Side-chain recognition of ribosomal protein uL24 by a minibinder

Target sequence: MAMNKIQKSDTVVVLAGKEKGKTGVVQKLDGDYAVVEGLNMLTHYVKRDQQRGTEGALKKMEAPIHLSNLAYYDTKEKKPVKIGFKVLSDGAKIRYNKRTKKEVGK

Starting binder sequence: DDEAFARFYRENRERIDRLAEEYGVVDEEDYEILIQLIEVMFLRNGISAKDIEVAVRFIARYMEEQQ

A model of the two together, with the target as the first chain:
């Protein structure tokens, strides 16, 4: 299985579209899509259901964003990061920041 | 724009309906939310017919979690 450049819990920045330049934390991945906390919001109405005990409400959900529109974001440097992969001497495969050569996600 | 999405929807209506039935998104309310999600994905992210199944799967899972 190929290692993904973007993983759950990463901070990412949106590269294109209406949300361009906004950042958030990846909550889920599904195929080539990620759900990012607070980004790409869709508001919908949930009807009241007395049998299930739910009240009618306006609800928001994060719509999926294609991974090609996201980049790993370094919150300290406030910059997107180009991710590389390397295999360590013990066989572990890690992600690293190609500019600084430092491991990311740790 | 709205006209572009209307064309996309018409071109893909059969695919959307087939996938919605397959994943159990058959209630009128759930289907309406699905179409809203597809529209958001289309207008904000630029999706194709292949991405429709991602939207359907997401709504099916979202509805299950709301129960």
């Amino acid at each position: 299985m190929a290692m993904n450049k973007i993983q759950k819990s990463d901070t990412v920045v949106v590269l294109a579209g209406k949300e361009k330049g906004k950042t958030g934390v990846v909550q889920k991945l599904d195929g080539d899509y990620a759900v990012v906390e607070g980004l790409n919001m869709l508001t919908h109405y949930v009807k009241r259901d007395q049998q299930r005990g739910t009240e009618g409400a306006l609800k928001k959900m994060e719509a999926p964003i294609h991974l090609s529109n996201l980049a790993y974001y370094d919150t300290k440097e406030k910059k997107p990061v180009k991710i590389g992969f390397k295999v360590l001497s013990d066989g572990a495969k890690i992600r690293y920041n190609k500019r600084t050569k430092k491991e990311v996600g740790k | 724009d709205d006209e572009a999405f209307a064309r996309f929807y018409r071109e893909n209506r059969e695919r959307i309906d087939r996938l919605a039935e397959e994943y159990g998104v058959v209630d009128e309310e759930d289907y309406e939310i699905l179409i809203q999600l597809i529209e958001v994905m289309f207008l904000r992210n630029g999706i194709s017919a292949k991405d429709i199944e991602v939207a359907v799967r997401f709504i099916a899972r979202y509805m299950e979690e709301q129960q």

The target was the large ribosomal subunit protein uL24 of a Legionellales bacterium, or possibly one domain of it. The second and third helices of the 67-residue binder lay against a site formed mainly by strands, where the target's Tyr33, Leu42, His44, Met61 and Pro64 offered packing surface and its Lys28 and Asp30 offered charge. Every structure and binding outcome described here was computed, not measured.

The first step changed binder methionine 41 to phenylalanine, and predicted binding was weaker. The methionine had packed against target Tyr33, whereas the variant had no reliable modelled placement. A rigid ring may have fitted poorly where a flexible chain had served, and the starting design remained the parent sequence.

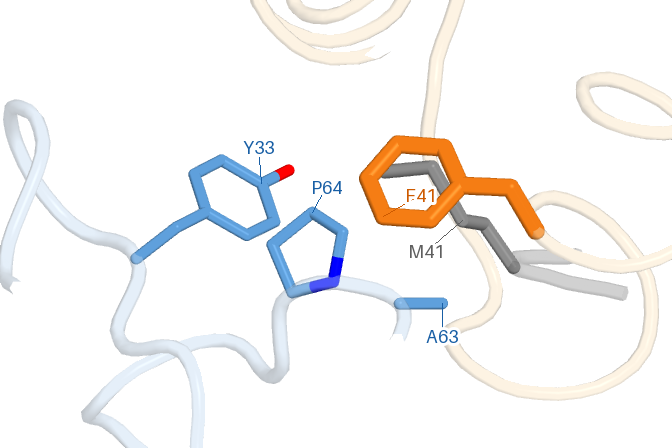
Binder methionine 41 to phenylalanine beside target Tyr33, Ala63 and Pro64, with the old side chain in gray, the new one in orange and target residues in blue. These views use one predicted model apiece and draw its polar contacts as dashes; some don't hold up in repeat predictions, and the text doesn't count them.

Changing aspartate 51 to histidine and glutamate 65 to leucine also weakened predicted binding. The loop aspartate had hydrogen-bonded to target Tyr33, and the glutamate had formed a salt bridge with target Lys28, which leucine cannot do. The variant's position was uncertain, neither substitution could be singled out, and both were dropped.

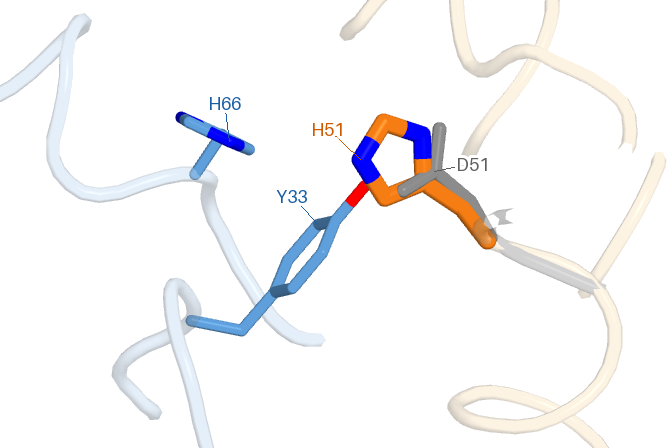
Binder aspartate 51 to histidine near target Tyr33 and His66, with the variant superimposed on the earlier pose.

With isoleucine 47 to leucine, predicted binding was stronger. Both isomers of this loop residue only grazed target Tyr33, but binder Met41 gained contact with target Pro64. Moving the side-chain branch perhaps helped the neighbouring residues settle. Leu47 entered the parent sequence.

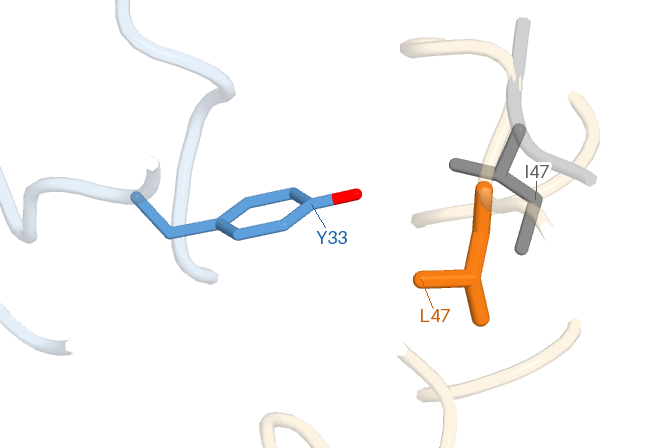
Binder isoleucine 47 to leucine beside target Tyr33.

Leucine 47 to lysine, together with tyrosine 62 to aspartate, gave much weaker predicted binding and was discarded. Binder Tyr62, in the third helix, had hydrogen-bonded to target His44 and packed against it and Met61. No dependable complex emerged for the variant. Losing that ring, or putting charge at either position, could have been responsible.

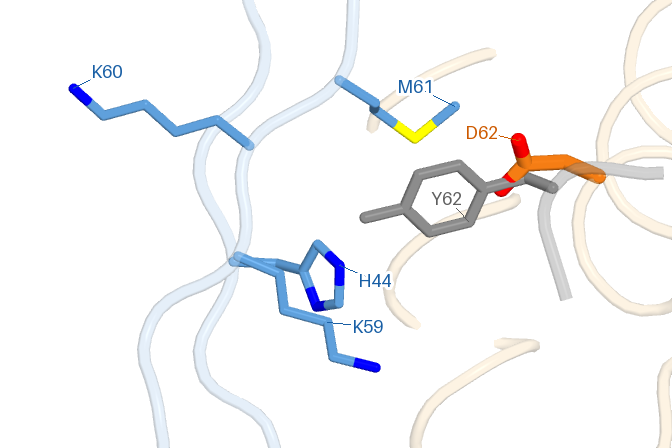
Binder tyrosine 62 to aspartate near target His44, Lys59, Lys60 and Met61.

Predicted binding was weaker after isoleucine 33 to phenylalanine, in the second helix. The ring extended the isoleucine's contact with target His44 to Leu42 and Met61. However, binder Tyr62 lost its hydrogen bond to target His44, binder Ile59 left target Met61, and binder Arg61 approached the like charge of target Lys28. In this setting the added bulk seemed to disturb its neighbours, and isoleucine stayed.

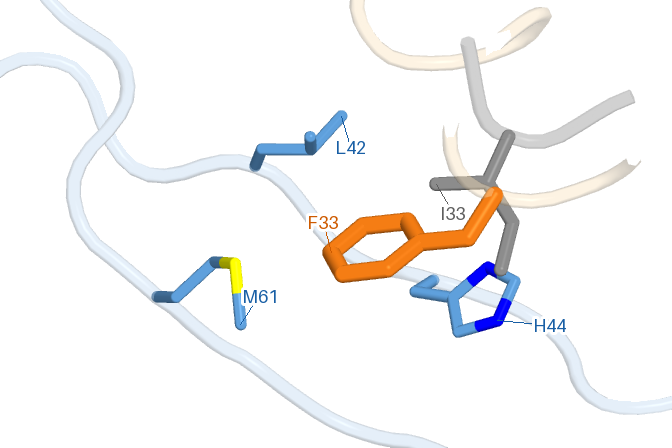
Binder isoleucine 33 to phenylalanine among target Leu42, His44 and Met61.

Asparagine 45 to glutamine, in the same helix, strengthened predicted binding. The asparagine had hydrogen-bonded to target Asn40. Longer by a methylene group, the glutamine instead bonded to the backbone of target Pro64 and His66 and to Asn69, while packing against Ile65. This reach apparently outweighed the loss of binder Gln36's contact with target Leu42 and binder Asp51's bond to target Tyr33. Gln45 was carried forward.

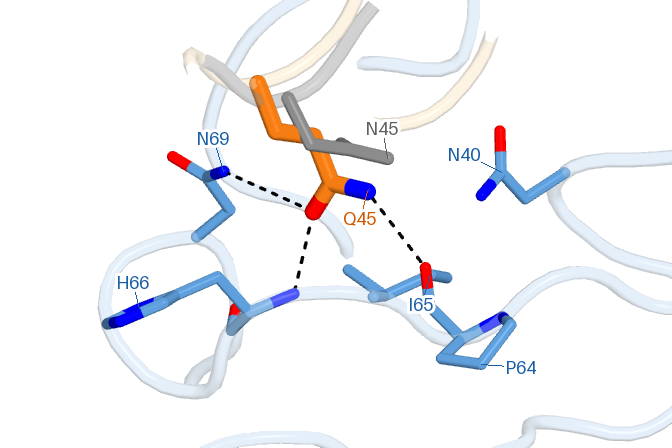
Binder asparagine 45 to glutamine with target Asn40, Pro64, Ile65, His66 and Asn69.

The next step combined glutamate 32 to glycine with valine 54 to isoleucine, and predicted binding was stronger. Binder position 32 made no lasting target contact in either form, while Ile54, like the valine, rested against target Asp30 and Tyr33. Binder Gln36 and Val40 gained packing against target Leu42, and Gln36 also bonded to the backbone of target Thr43. The larger isoleucine may have filled its space better, but the two substitutions were not separated, and both joined the parent sequence.

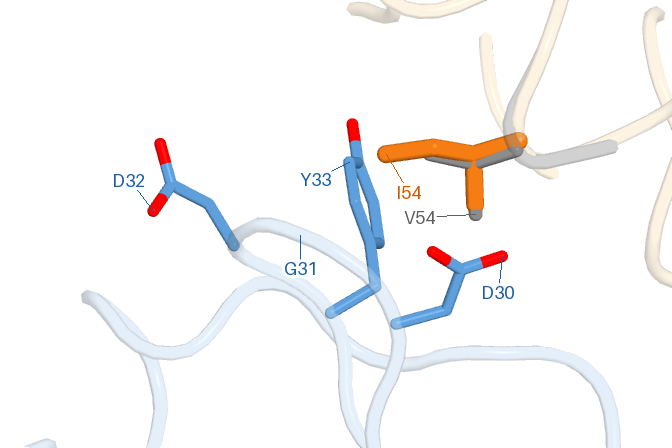
Binder valine 54 to isoleucine beside target Asp30, Gly31, Asp32 and Tyr33.

Glutamate 29 to phenylalanine with tyrosine 62 to tryptophan made predicted binding much weaker. Binder Phe29 lay against target Tyr45, Val46 and Lys47 but lacked the glutamate's hydrogen bond to the Lys47 backbone. Binder Trp62 still covered target His44 and Met61, without the tyrosine's bond to His44, and binder Val40 and Ile59 lost their packing. Larger nonpolar surfaces appeared a poor exchange for the polar contacts, and neither was kept.

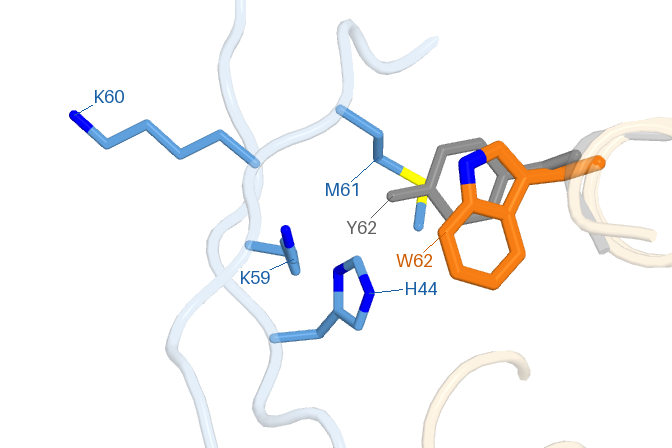
Binder tyrosine 62 to tryptophan near target His44, Lys59, Lys60 and Met61.

When aspartate 27 to serine was paired with glutamine 36 to aspartate, predicted binding was weaker. Binder position 27, in a loop, had no persistent target contact before or after. Binder Asp36 stayed against target Leu42 but bonded to His44 instead of the Thr43 backbone, while binder Tyr62 lost both its bond and its packing with that histidine. The aspartate may have competed with the tyrosine, and the parent sequence stood.

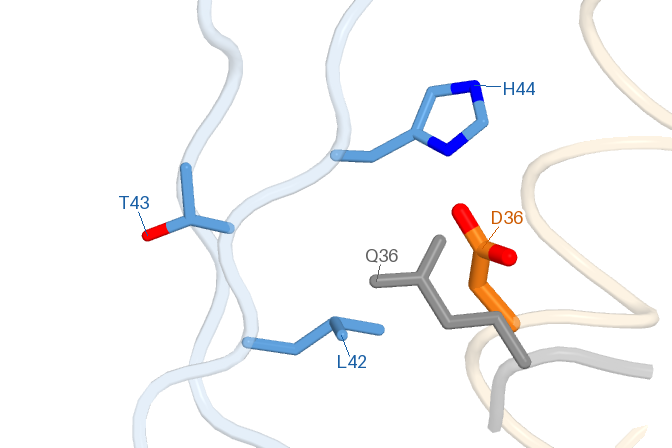
Binder glutamine 36 to aspartate with target Leu42, Thr43 and His44.

Isoleucine 59 to methionine, in the third helix, led to stronger predicted binding and was retained. The isoleucine had touched target Met61, yet its replacement made no consistent contact. Around it, binder Leu37, Leu47 and Phe58 gained packing against target Met61, Tyr33 and Asp30, respectively. Phe58 left target Met61, and binder Gln36 and Gln45 lost their backbone bonds to target Thr43 and Pro64. The benefit was presumably indirect, and these mixed changes did not clearly explain it.

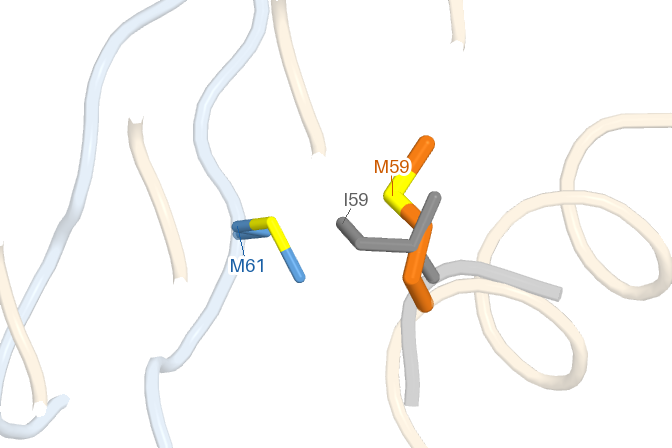
Binder isoleucine 59 to methionine near target Met61.

Predicted binding weakened with glutamate 29 to threonine plus leucine 37 to isoleucine. The short threonine no longer engaged target Lys47. Binder Leu37 had spanned target Leu42, Met61 and Ala63, whereas isoleucine, which branches closer to the backbone, kept only Met61. Either loss of reach could have mattered, and the pair was set aside.

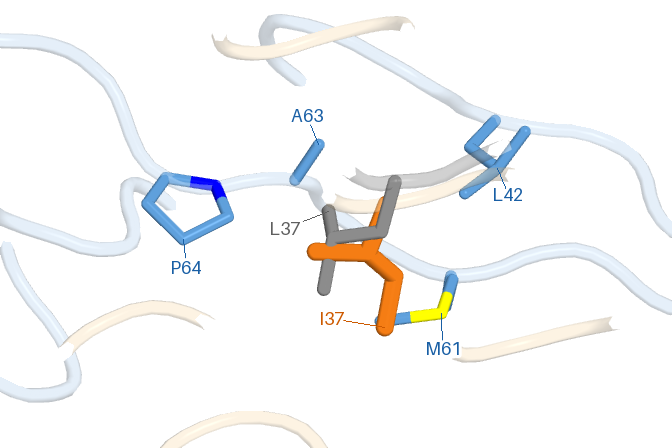
Binder leucine 37 to isoleucine among target Leu42, Met61, Ala63 and Pro64.

Glutamate 29 to leucine with arginine 44 to methionine left predicted binding much weaker. Binder Leu29 touched target Lys47 without bonding to its backbone. Binder Arg44 had hydrogen-bonded to target Asn40 and the backbone of target Met41, but the methionine merely lay against Asn40. Binder Leu37 also withdrew from target Leu42 and Met61. Removing polar groups at both places probably loosened the second helix, and neither substitution was adopted.

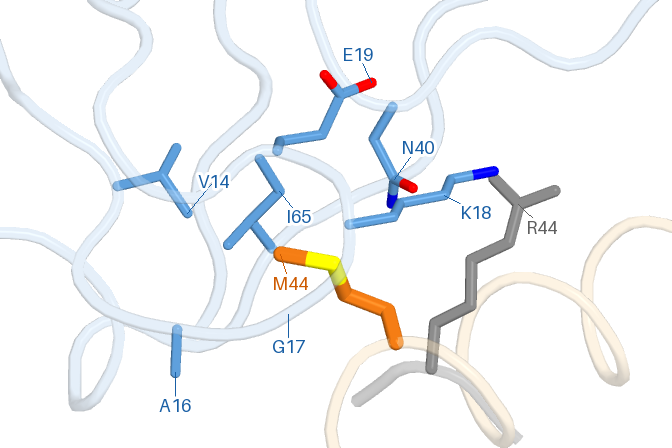
Binder arginine 44 to methionine near target Val14, Ala16, Gly17, Lys18, Glu19, Asn40 and Ile65.

Arginine 44 to glutamine, on its own, gave weaker predicted binding. The amide exchanged the arginine's hydrogen bonds for new ones to the backbone of target Ala16, Lys18 and Glu19. Meanwhile binder Leu37 left target Leu42, and binder Gln45 lost its hold on target Ile65 and His66. The new bonds seemed to come at the expense of the helix's fit elsewhere, so arginine remained.

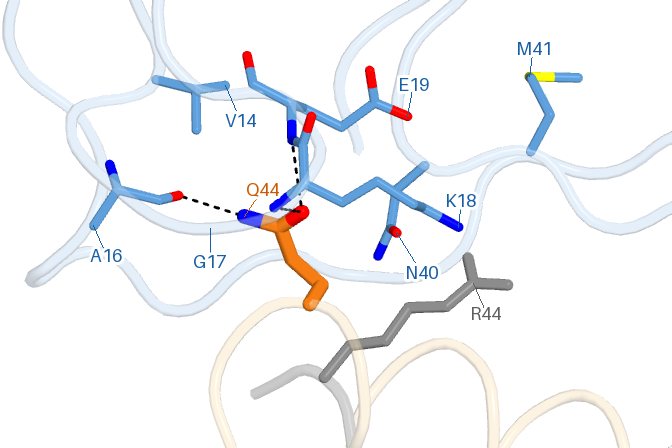
Binder arginine 44 to glutamine near target Ala16, Gly17, Lys18, Glu19, Asn40 and Met41.

After methionine 41 to leucine and leucine 47 to lysine, predicted binding was much weaker. Both original residues had packed against target Tyr33, and the methionine against Pro64 too. The variant could not be placed with any certainty and was dropped. Branching at position 41 or charge at position 47 may have spoiled this nonpolar cluster.

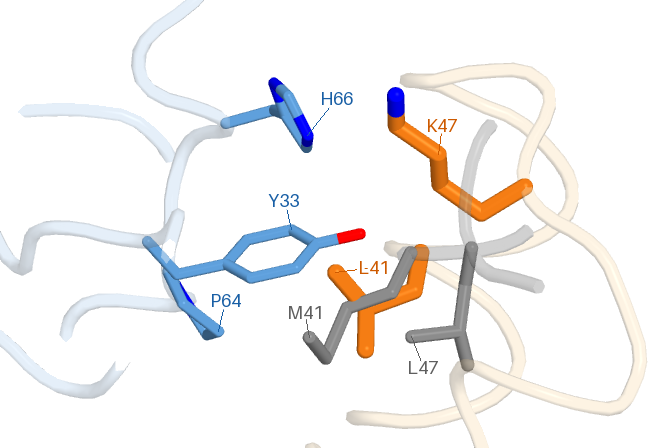
Binder methionine 41 to leucine and leucine 47 to lysine around target Tyr33, Pro64 and His66.

Arginine 61 to phenylalanine left predicted binding about the same. This third-helix position traded a salt bridge with target Asp30 for packing against target Lys28. Binder Glu65 lost its salt bridge to that lysine, and binder Glu29 its bond to the backbone of target Lys47. The new packing may have offset these losses, but the parent sequence kept arginine.

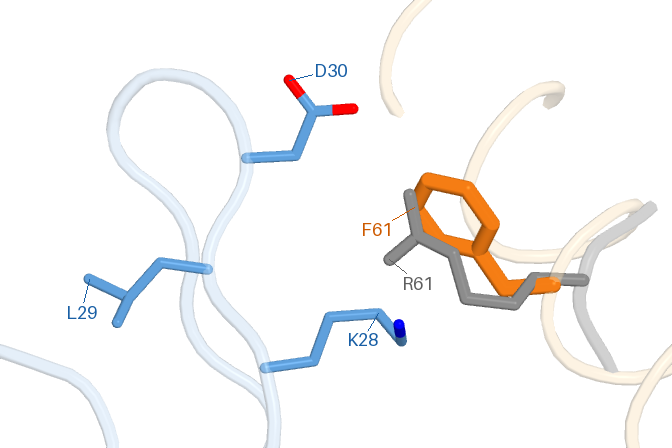
Binder arginine 61 to phenylalanine beside target Lys28, Leu29 and Asp30.

Isoleucine 33 to phenylalanine, repeated in the updated parent sequence, produced essentially no change in predicted binding. The ring contacted target Leu42, His44, Lys59 and Met61, and this time binder Tyr62 kept its hydrogen bond. Binder Asp30 paired with target Lys59, and binder Gln36 bonded to target Thr43 and His44, but binder Glu29 left target Lys47 and binder Arg44 lost its bond to target Asn40. The ring's effect apparently depended on its surroundings, and it was not retained.

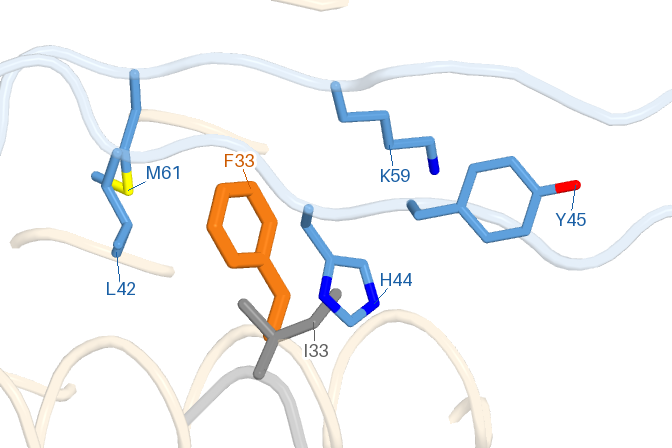
Binder isoleucine 33 to phenylalanine among target Leu42, His44, Tyr45, Lys59 and Met61.

The best design overall carried Gly32, Gln45, Leu47, Ile54 and Met59. Its predicted binding was much stronger than that of the starting design, and its modelled interface was well defined.

Final binder sequence: DDEAFARFYRENRERIDRLAEEYGVVDEEDYGILIQLIEVMFLRQGLSAKDIEIAVRFMARYMEEQQ

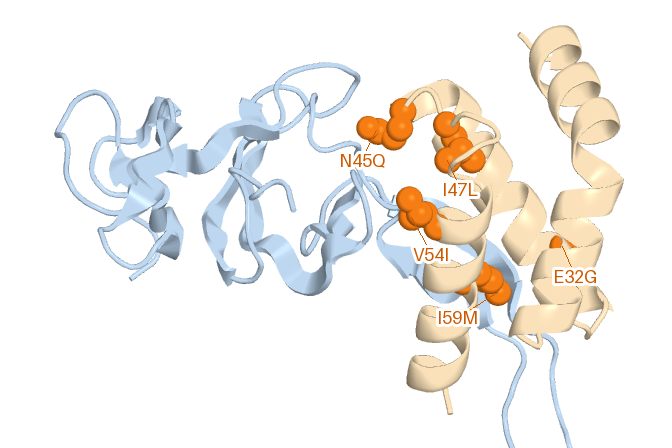
The whole final complex, with the target in pale blue, the binder in pale orange and side chains that differ from the start as orange spheres.

The predictions favored nonpolar packing held in place by well-positioned polar groups. Around target Tyr33 and Pro64, this meant binder Met41, Leu47, Ile54 and Phe58. Against target Leu42, His44 and Met61, it meant the aliphatic Ile33, Leu37 and Val40, with Tyr62 supplying both a ring and a hydroxyl. Methionine was preferred at binder position 59 despite making no steady contact. Long polar side chains suited binder positions 44 and 45: arginine for target Asn40 and the Met41 backbone, and glutamine for the target loop around His66 and Asn69. Binder Glu29 reached the backbone of target Lys47, while binder Arg57, Arg61 and Glu65 complemented target Asp30 and Lys28, although Arg61 appeared replaceable.

The predictions disfavored phenylalanine at binder position 41 and glutamine at 44, and found no advantage in phenylalanine at 33. Lysine at 47, aspartate at 36 and replacements of Glu29, Leu37 or Tyr62 also fared poorly, though only in paired substitutions. Throughout, new contacts at one position were no guarantee of stronger predicted binding when neighbouring residues lost theirs.